# Mutations in an antibody Fv against dihydrodipicolinate reductase

The target is dihydrodipicolinate reductase from Alphaproteobacteria, possibly a single domain of it.

Target sequence: MLRSLAICGVLMLAALPARAEFATVQDRATFLDLVAGRTLSRPMVTLKVTPDGAISGQGALWQVTGAWTWREGYFCRDLNWGGDALGYDCQVVLARGDTIRFVAERGRGDQAEFKLR

Starting Fv, with each chain numbered sequentially: VH: EVQLLESGGGLVQPGGSLRLSCAASGFTSSNYDMSWVRQAPGKGLEWVSAISDDGSMIYYADSVKGRFTISRDNSKNTLYLQMNSLRAEDTAVYYCARDDPDSDEQIMLWGRGTLVTVSS VL: QSVLTQPPSVSAAPGQKVTISCSGSSSKKGINAFSWYQQLPGTAPKLLIYDNKFRQSGIPDRFSGSKSGTSATLGITGLQTGDEADYYCGTLDLSRQHIVFGGGTKLTVL

Here is the predicted structure of the unmutated complex.
Amino acid sequence: MLRSLAICGVLMLAALPARAEFATVQDRATFLDLVAGRTLSRPMVTLKVTPDGAISGQGALWQVTGAWTWREGYFCRDLNWGGDALGYDCQVVLARGDTIRFVAERGRGDQAEFKLR
Amino acid sequence: EVQLLESGGGLVQPGGSLRLSCAASGFTSSNYDMSWVRQAPGKGLEWVSAISDDGSMIYYADSVKGRFTISRDNSKNTLYLQMNSLRAEDTAVYYCARDDPDSDEQIMLWGRGTLVTVSS
Amino acid sequence: QSVLTQPPSVSAAPGQKVTISCSGSSSKKGINAFSWYQQLPGTAPKLLIYDNKFRQSGIPDRFSGSKSGTSATLGITGLQTGDEADYYCGTLDLSRQHIVFGGGTKLTVL
């Protein structure tokens, strides 16, 4: 009985999660702690997000430029891609370790993930 | 000399499986994102899948999701495509490709391709 | 369906000029920057033009690219018999996060 309870307790502690969940980035300071001085990368796309409100980057075959602000818990941005504006959008930001996720249309749209390097 | 060489193509029946390999030489593949692009006989190019340099980010075309698995073994400088539940419409030459956004000379390096034929 | 539409074939005589069109749907997001690829018979594709108008290193200046809205054009002047190939346009579909290709155009040099 006692040894079975101790084994069960140890198994419960060993079963505690070793992997992080995505957490919502709530404010600008936390966002900048993640992205400033780092490259956001995924296949075909690399981006930099700077504290002065600029976005720059390059895909394998194109250039990206833009601007961002932090507004009411959202990352809000305008991007130009291949010389054309993509349209203003405000996005939910989430992070898990060195992975950052953006969810378009205030969290109701498509998502994109980047590795922070 | 920088090269990509695909292998593992062949004839397979519908519902069968094949595993393609892409061997990189002349560069360290773990520094680059890699992809598969296919071309059915007499048809155009179709992107199939991509994988990040460390394997942490993986993408598939809708036409292959759930049937194909991209992977890499960076210790062997090799990219893989596991193809299961093959269909006639998967018949194509399969190219591997390296994306190098920082290169002025070869932004996109292609292999020579390997033919997969799915036929009963 | 093809996101990018190309004519199936074009032809012109040696020394002439030809253009190849690539039309994107105005309703597709992320069709903003075009690349062009040449595929000679029996070979892998080769990048010609990226970011609408820039030539890949080693591509002669008789190849040119341009963009208007969601459409792109590849221009080839001083046609040579060695230019006979299939030509593909491509763009990054930002919402799907991968390259999409046009259906291809066969150039015949008569």
């Amino acid at each position: 009985m006692l040894r079975s309870l101790a084994i069960c307790g140890v198994l419960m502690l060993a079963a505690l999660p070793a992997r992080a969940e995505f957490a919502t980035v709530q404010d600008r300071a936390t966002f900048l702690d993640l992205v400033a001085g780092r490259t956001l990368s995924r296949p075909m796309v690399t981006l930099k997000v700077t504290p002065d409100g600029a976005i720059s980057g390059q895909g394998a075959l194109w250039q990206v430029t833009g601007a961002w602000t932090w507004r009411e818990g959202y990352f809000c941005r305008d991007l130009n891609w291949g010389g054309d504006a993509l349209g203003y959008d405000c996005q939910v930001v989430l992070a898990r370790g060195d992975t950052i996720r953006f969810v378009a249309e205030r969290g109701r749209g498509d998502q994109a993930e980047f590795k922070l390097r | 000399e920088v090269q990509l060489l695909e292998s593992g193509g062949g004839l397979v029946q519908p519902g069968g499986s094949l595993r393609l390999s892409c061997a990189a030489s002349g560069f360290t593949s773990s520094n680059y994102d890699m992809s598969w692009v296919r071309q059915a006989p007499g048809k155009g190019l179709e992107w199939v899948s991509a994988i990040s340099d460390d394997g942490s980010m993986i993408y598939y075309a809708d036409s292959v999701k759930g049937r194909f698995t991209i992977s890499r073994d960076n210790s062997k400088n090799t990219l893989y495509l596991q193809m299961n539940s093959l269909r006639a419409e998967d018949t194509a030459v399969y190219y591997c490709a390296r994306d190098d956004p920082d290169s002025d000379e070869q932004i996109m390096l292609w292999g020579r391709g390997t033919l997969v034929t799915v036929s009963s | 369906q093809s996101v990018l539409t190309q004519p199936p074939s074009v032809s012109a005589a040696p020394g002439q000029k030809v253009t190849i069109s690539c039309s994107g749907s105005s309703s597709k997001k992320g069709i903003n920057a075009f690349s062009w690829y040449q595929q000679l018979p029996g070979t892998a594709p080769k990048l010609l033009i990226y970011d609408n108008k820039f030539r890949q290193s080693g591509i002669p200046d008789r190849f040119s690219g341009s963009k208007s809205g969601t459409s792109a054009t590849l221009g080839i002047t001083g046609l040579q018999t060695g230019d006979e190939a299939d030509y593909y346009c491509g763009t990054l579909d930002l919402s799907r996060q991968h390259i999409v290709f046009g259906g291809g155009t066969k150039l015949t040099v008569l």

All structures and outcomes here come from computational prediction, and no affinity was measured.

## VL N32R/N52T

VL N32R/N52T is predicted to destabilize the complex relative to the starting design, our first reference. In CDR-L1, N32 lies against target W81 and D84, while N52 in CDR-L2 hydrogen-bonds to the backbone of target G82. Arginine may be too long here, or threonine too short, but the variant cannot be placed reliably enough to tell.

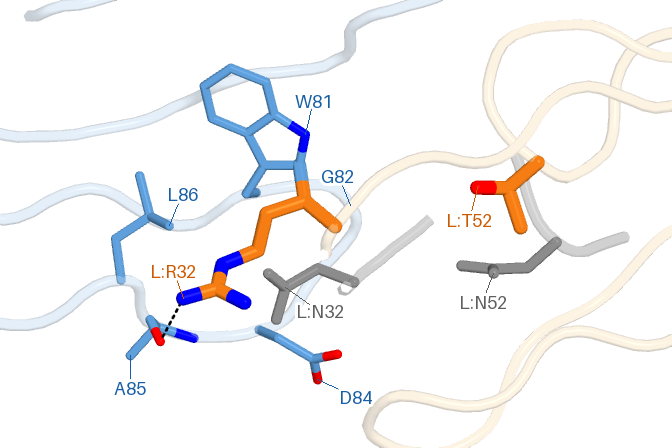
VL N32R/N52T near target W81, G82 and D84, with old side chains gray, new ones orange and target residues blue. Here and below, any dashes link polar atoms that lie close in one sampled model; some don't hold up in repeat predictions, and the text doesn't count them.

## VH I51L/M57R, VL S95F

Combining VH I51L/M57R with VL S95F is also predicted to destabilize the complex. VH M57, in CDR-H2, rests on target E113, F114 and K115, whereas VH I51 and VL S95 are peripheral. The new binding mode is uncertain, though arginine could plausibly be repelled by K115 despite the nearby glutamate.

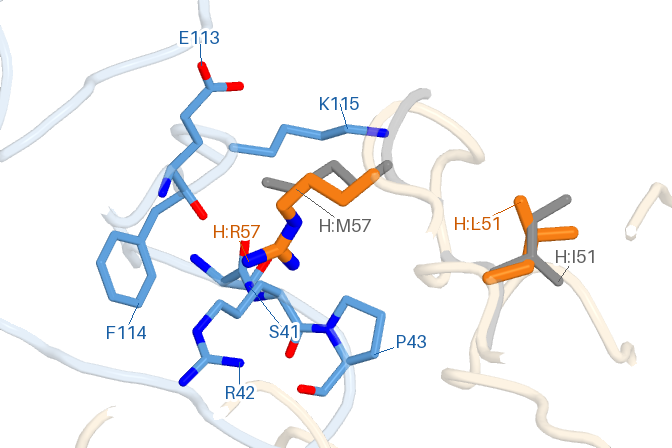
VH I51L/M57R, overlaid on the reference pose, beside target P43 and E113–K115.

## VH S52Y/D53W/P101F

With VH S52Y/D53W/P101F, the model predicts strong destabilization. The mutations remove the salt bridge from D53 to target R117 and put aromatic rings where S52 grazes target P43 and P101 skims target Q58–A60. No dependable pose emerges, so lost charge pairing and crowding both remain possible causes.

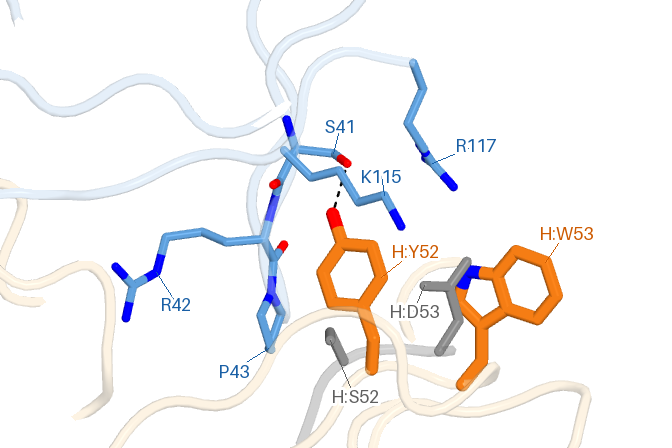
VH S52Y/D53W near target P43, K115 and R117.

## VH D33A/M108I, VL L92F/Q97N

VH D33A/M108I with VL L92F/Q97N is predicted to stabilize the complex. In CDR-L3, F92 keeps the leucine's contacts with target W62 and W81 and extends to M44 and V45, as though the larger ring fills this hydrophobic patch better. VL N97 gives up contacts with target Q111 and A112 for hydrogen bonds to R42 and the P43 backbone.

VH A33 still touches target P43, now without a charge against the nonpolar ring, and VH I108 reaches target L61, which methionine did not steadily do. VL N32 loses target W81. No mutation can be credited alone, and all four enter the new reference.

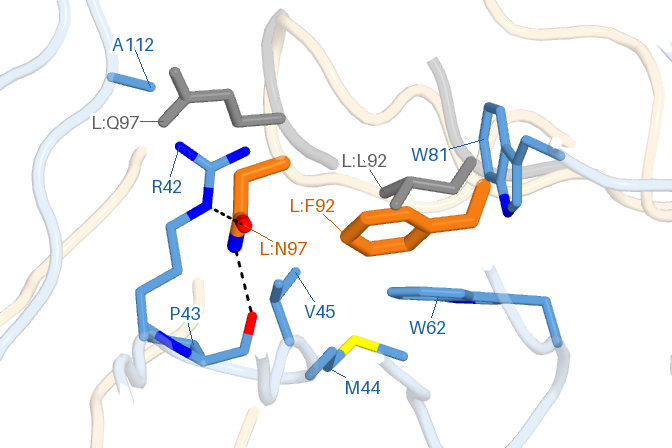
VL L92F/Q97N among target R42–V45, W62 and W81.

## VH M57R, VL S35F

A large predicted destabilization follows from VH M57R with VL S35F. In this reference, VH M57 covers target R42, E113 and F114, so arginine would bring like charges together. VL S35 only brushes target L61 and may lack room for a ring. Both ideas are inferences, as the variant has no trustworthy pose and M57R again has company.

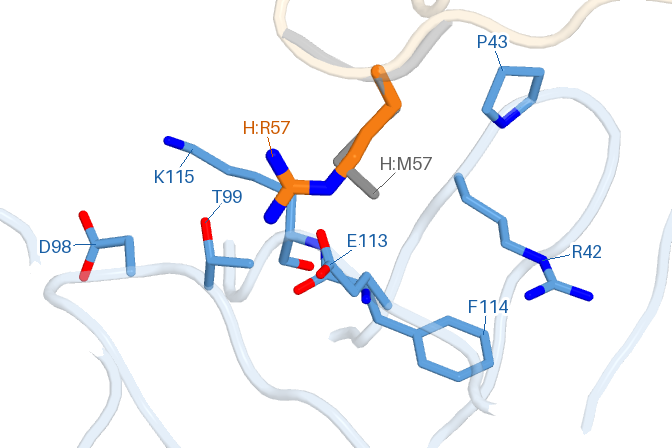
VH M57R, superimposed on the reference pose, near target R42, E113 and F114.

## VH D54N/D99L

VH D54N/D99L is predicted to destabilize the complex sharply. D54 makes only marginal contact with target K115, while D99, in CDR-H3, sits against target M44 and A60. Leucine looks well suited to those nonpolar neighbors, yet the model finds no convincing arrangement. The old contacts do not explain this.

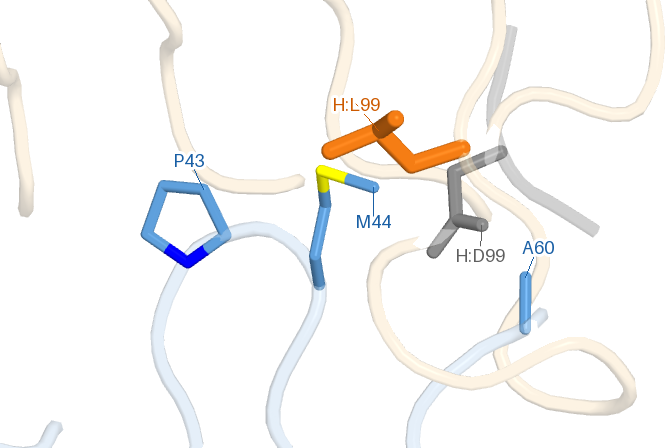
VH D99L, placed on the reference pose, beside target P43, M44 and A60.

## VH M57W, VL A33F/D51I

The prediction for VH M57W with VL A33F/D51I is a much less stable complex. VL A33 and D51 both touch target W62, and D51 shares a main-chain hydrogen bond with target L61. Isoleucine could keep that bond in principle, but the added bulk may hold the loops away. Tryptophan at VH 57 may likewise fit less well than flexible methionine. The new contacts cannot be established.

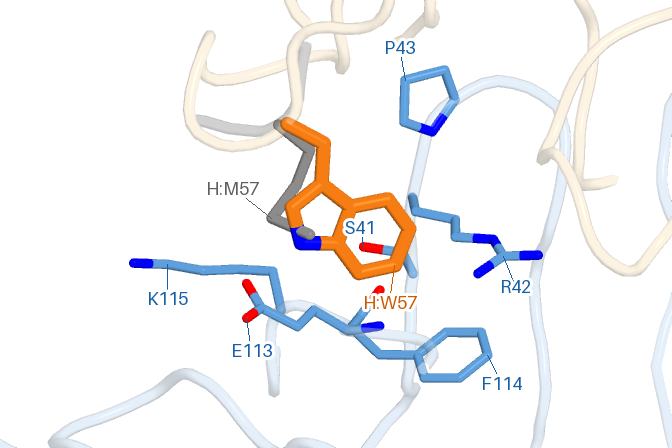
VH M57W in the reference pose, near target R42 and E113–K115.

## VH D99L/I108L

VH D99L/I108L is expected to destabilize the complex substantially, leaving its geometry unresolved. The I108 mutation shifts the branch point of a side chain that touches target L61. D99L recurs with a different partner, which raises suspicion about losing the aspartate without isolating its effect.

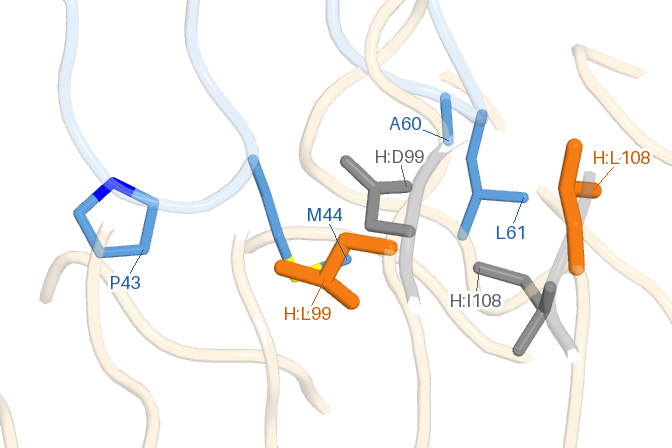
VH D99L/I108L, overlaid on the reference pose, near target M44, A60 and L61.

## VH D99E/D100P, VL N52Y/F92H

Pairing VH D99E/D100P with VL N52Y/F92H is predicted to be strongly destabilizing. Histidine puts a more polar ring where VL F92 meets target M44, V45, W62 and W81, and VL Y52 adds bulk near target G82. VH E99 keeps the charge but is longer, and proline at VH 100, a position without steady contact, could distort CDR-H3. With no credible pose, these effects cannot be separated.

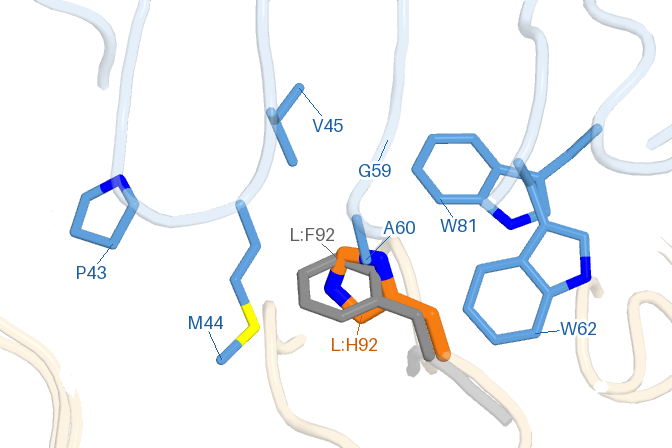
VL F92H amid target M44, V45, W62 and W81.

## VH S52F/D99M, VL S27H

VH S52F/D99M with VL S27H is likewise predicted to destabilize the complex greatly, and its placement is unreliable. VL S27 has no lasting target contact, but VH S52 sits against target P43, where a ring may not fit. Leucine, glutamate and methionine at VH 99 have now all appeared in less favorable variants. Aspartate's short, polar shape may help organize the loop, although other mutations always accompanied its loss.

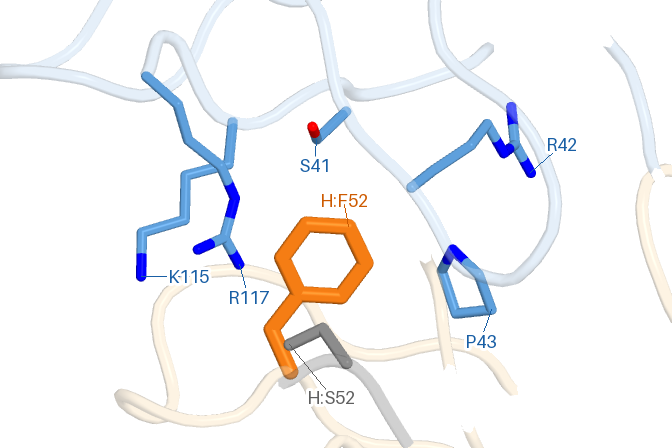
VH S52F near target R42, P43 and K115.

## VH S103E/Q106P, VL F54K

VH S103E/Q106P with VL F54K is predicted to stabilize the complex markedly. None of the old residues touches the target consistently. Now VH P106 lies against target Q58 and L61, and its ring may also stiffen CDR-H3. VH E103 just reaches target K48 and Q58, and VL K54 grazes target Q63.

CDR-L1 engages further: VL I31 meets target W81, and VL N32 and F34 form backbone hydrogen bonds with target D84 and W62, respectively. Meanwhile, VH A50 loses target P43, VL Y50 loses target L61, and VL K67 loses its salt bridge to target D84. The gain may reflect this broader resettling, and all three mutations join the reference.

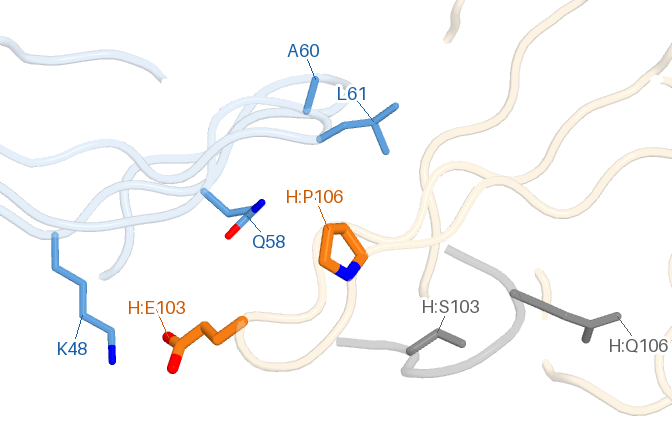
VH S103E/Q106P near target K48, Q58 and L61, with the previous binder laid onto the new pose.

## VH S29F/P101Q, VL A33V

For VH S29F/P101Q with VL A33V, the predicted destabilization is large. VL V33 retains target W62 but touches W81 in place of G82. Its neighbors VL N32 and F34 lose their backbone hydrogen bonds, and VL S35 leaves target W62, suggesting that valine displaces CDR-L1.

VH Q101 trades proline's contacts with target M44 and Q58 for a hydrogen bond to the R42 backbone, which could also matter, while VH 29 stays out of contact. VL K67 regains target D84 and VL F92 picks up target V45, evidently without compensating.

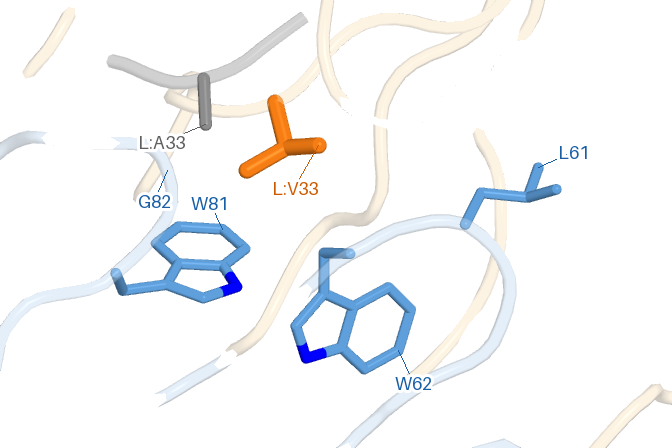
VL A33V beside target W62, W81 and G82.

## VH A50K/P106L, VL F34V/K54S

The model predicts that VH A50K/P106L with VL F34V/K54S severely destabilizes the complex. Leucine removes the proline against target Q58 and L61, and VH K50 introduces a long, charged side chain near target P43. VL F34 bonds to target W62 through its backbone, so valine might disturb it indirectly, while VL K54 had little contact to lose. No clear pose is available to test these readings.

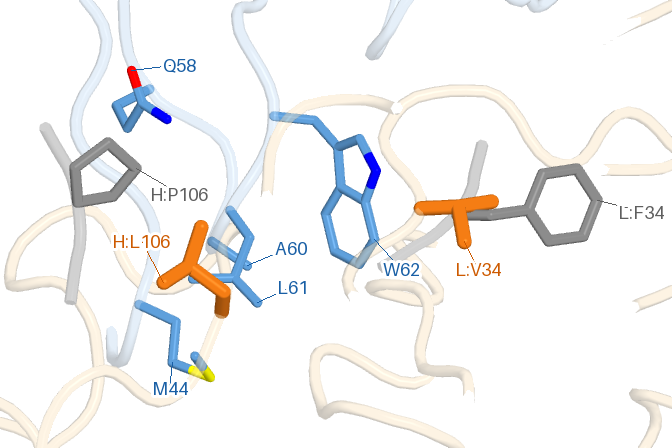
VH P106L and VL F34V, superimposed on the reference pose, near target Q58, L61 and W62.

## VL G30V/H98L

VL G30V/H98L is predicted to stabilize the complex. Position 30 has no steady target contact either way, and L98, like the histidine, only skims target M44. The gains lie elsewhere: VH W47 meets target M44, VL I31 reaches target W62, and VL F92 touches target V45. Direct contacts do not explain the result, but the mutations may adjust the shapes of CDR-L1 and CDR-L3. Both are kept.

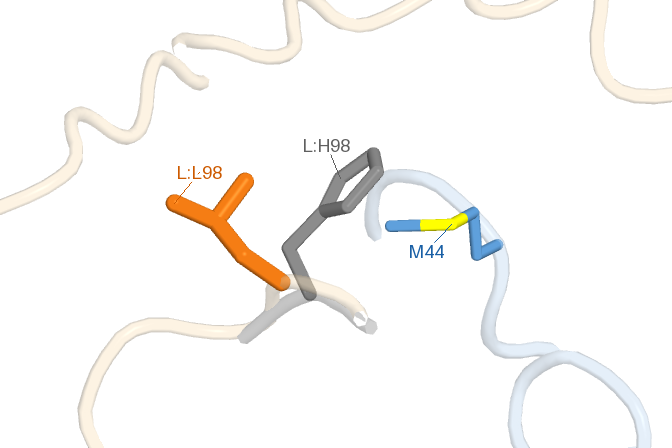
VL H98L beside target M44.

## VH D33A/S103E/Q106P/M108I, VL G30V/F54K/L92F/Q97N/H98L

This last reference is the best design overall. Its interface is modelled with confidence, and it is predicted to form a far more stable complex than the starting Fv.

Final sequence: VH: EVQLLESGGGLVQPGGSLRLSCAASGFTSSNYAMSWVRQAPGKGLEWVSAISDDGSMIYYADSVKGRFTISRDNSKNTLYLQMNSLRAEDTAVYYCARDDPDEDEPIILWGRGTLVTVSS VL: QSVLTQPPSVSAAPGQKVTISCSGSSSKKVINAFSWYQQLPGTAPKLLIYDNKKRQSGIPDRFSGSKSGTSATLGITGLQTGDEADYYCGTFDLSRNLIVFGGGTKLTVL

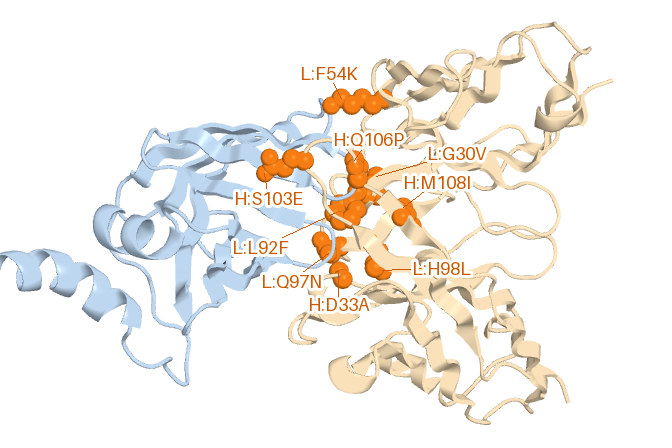
The final complex, with the target pale blue, the binder pale orange and side chains that differ from the start as orange spheres.

## What this target wants from a binder

The predictions favor close nonpolar cover of target P43, M44, L61, W62 and W81. That means an aromatic ring at VL F92, aliphatic side chains at VL I31, L94 and I99 and VH I108, and proline at VH 106. Small residues appear to suit VH A33 and S52 against target P43, and VL A33 against target W62.

Around this core, the favored design uses VL N97 to hydrogen-bond with target R42 and P43, VH D53 and D54 to pair with target R117, and flexible VH M57 to cover target R42 and E113–K115. It also keeps backbone hydrogen bonds from VL N32, F34 and D51 to target D84, W62 and L61, respectively.

The predictions argue against enlarging VH 52 or VL 33, putting arginine or tryptophan at VH 57, and replacing VH D99 or VL F92. Because mutations always came in groups, these preferences are best established in combination and remain tentative for any single position.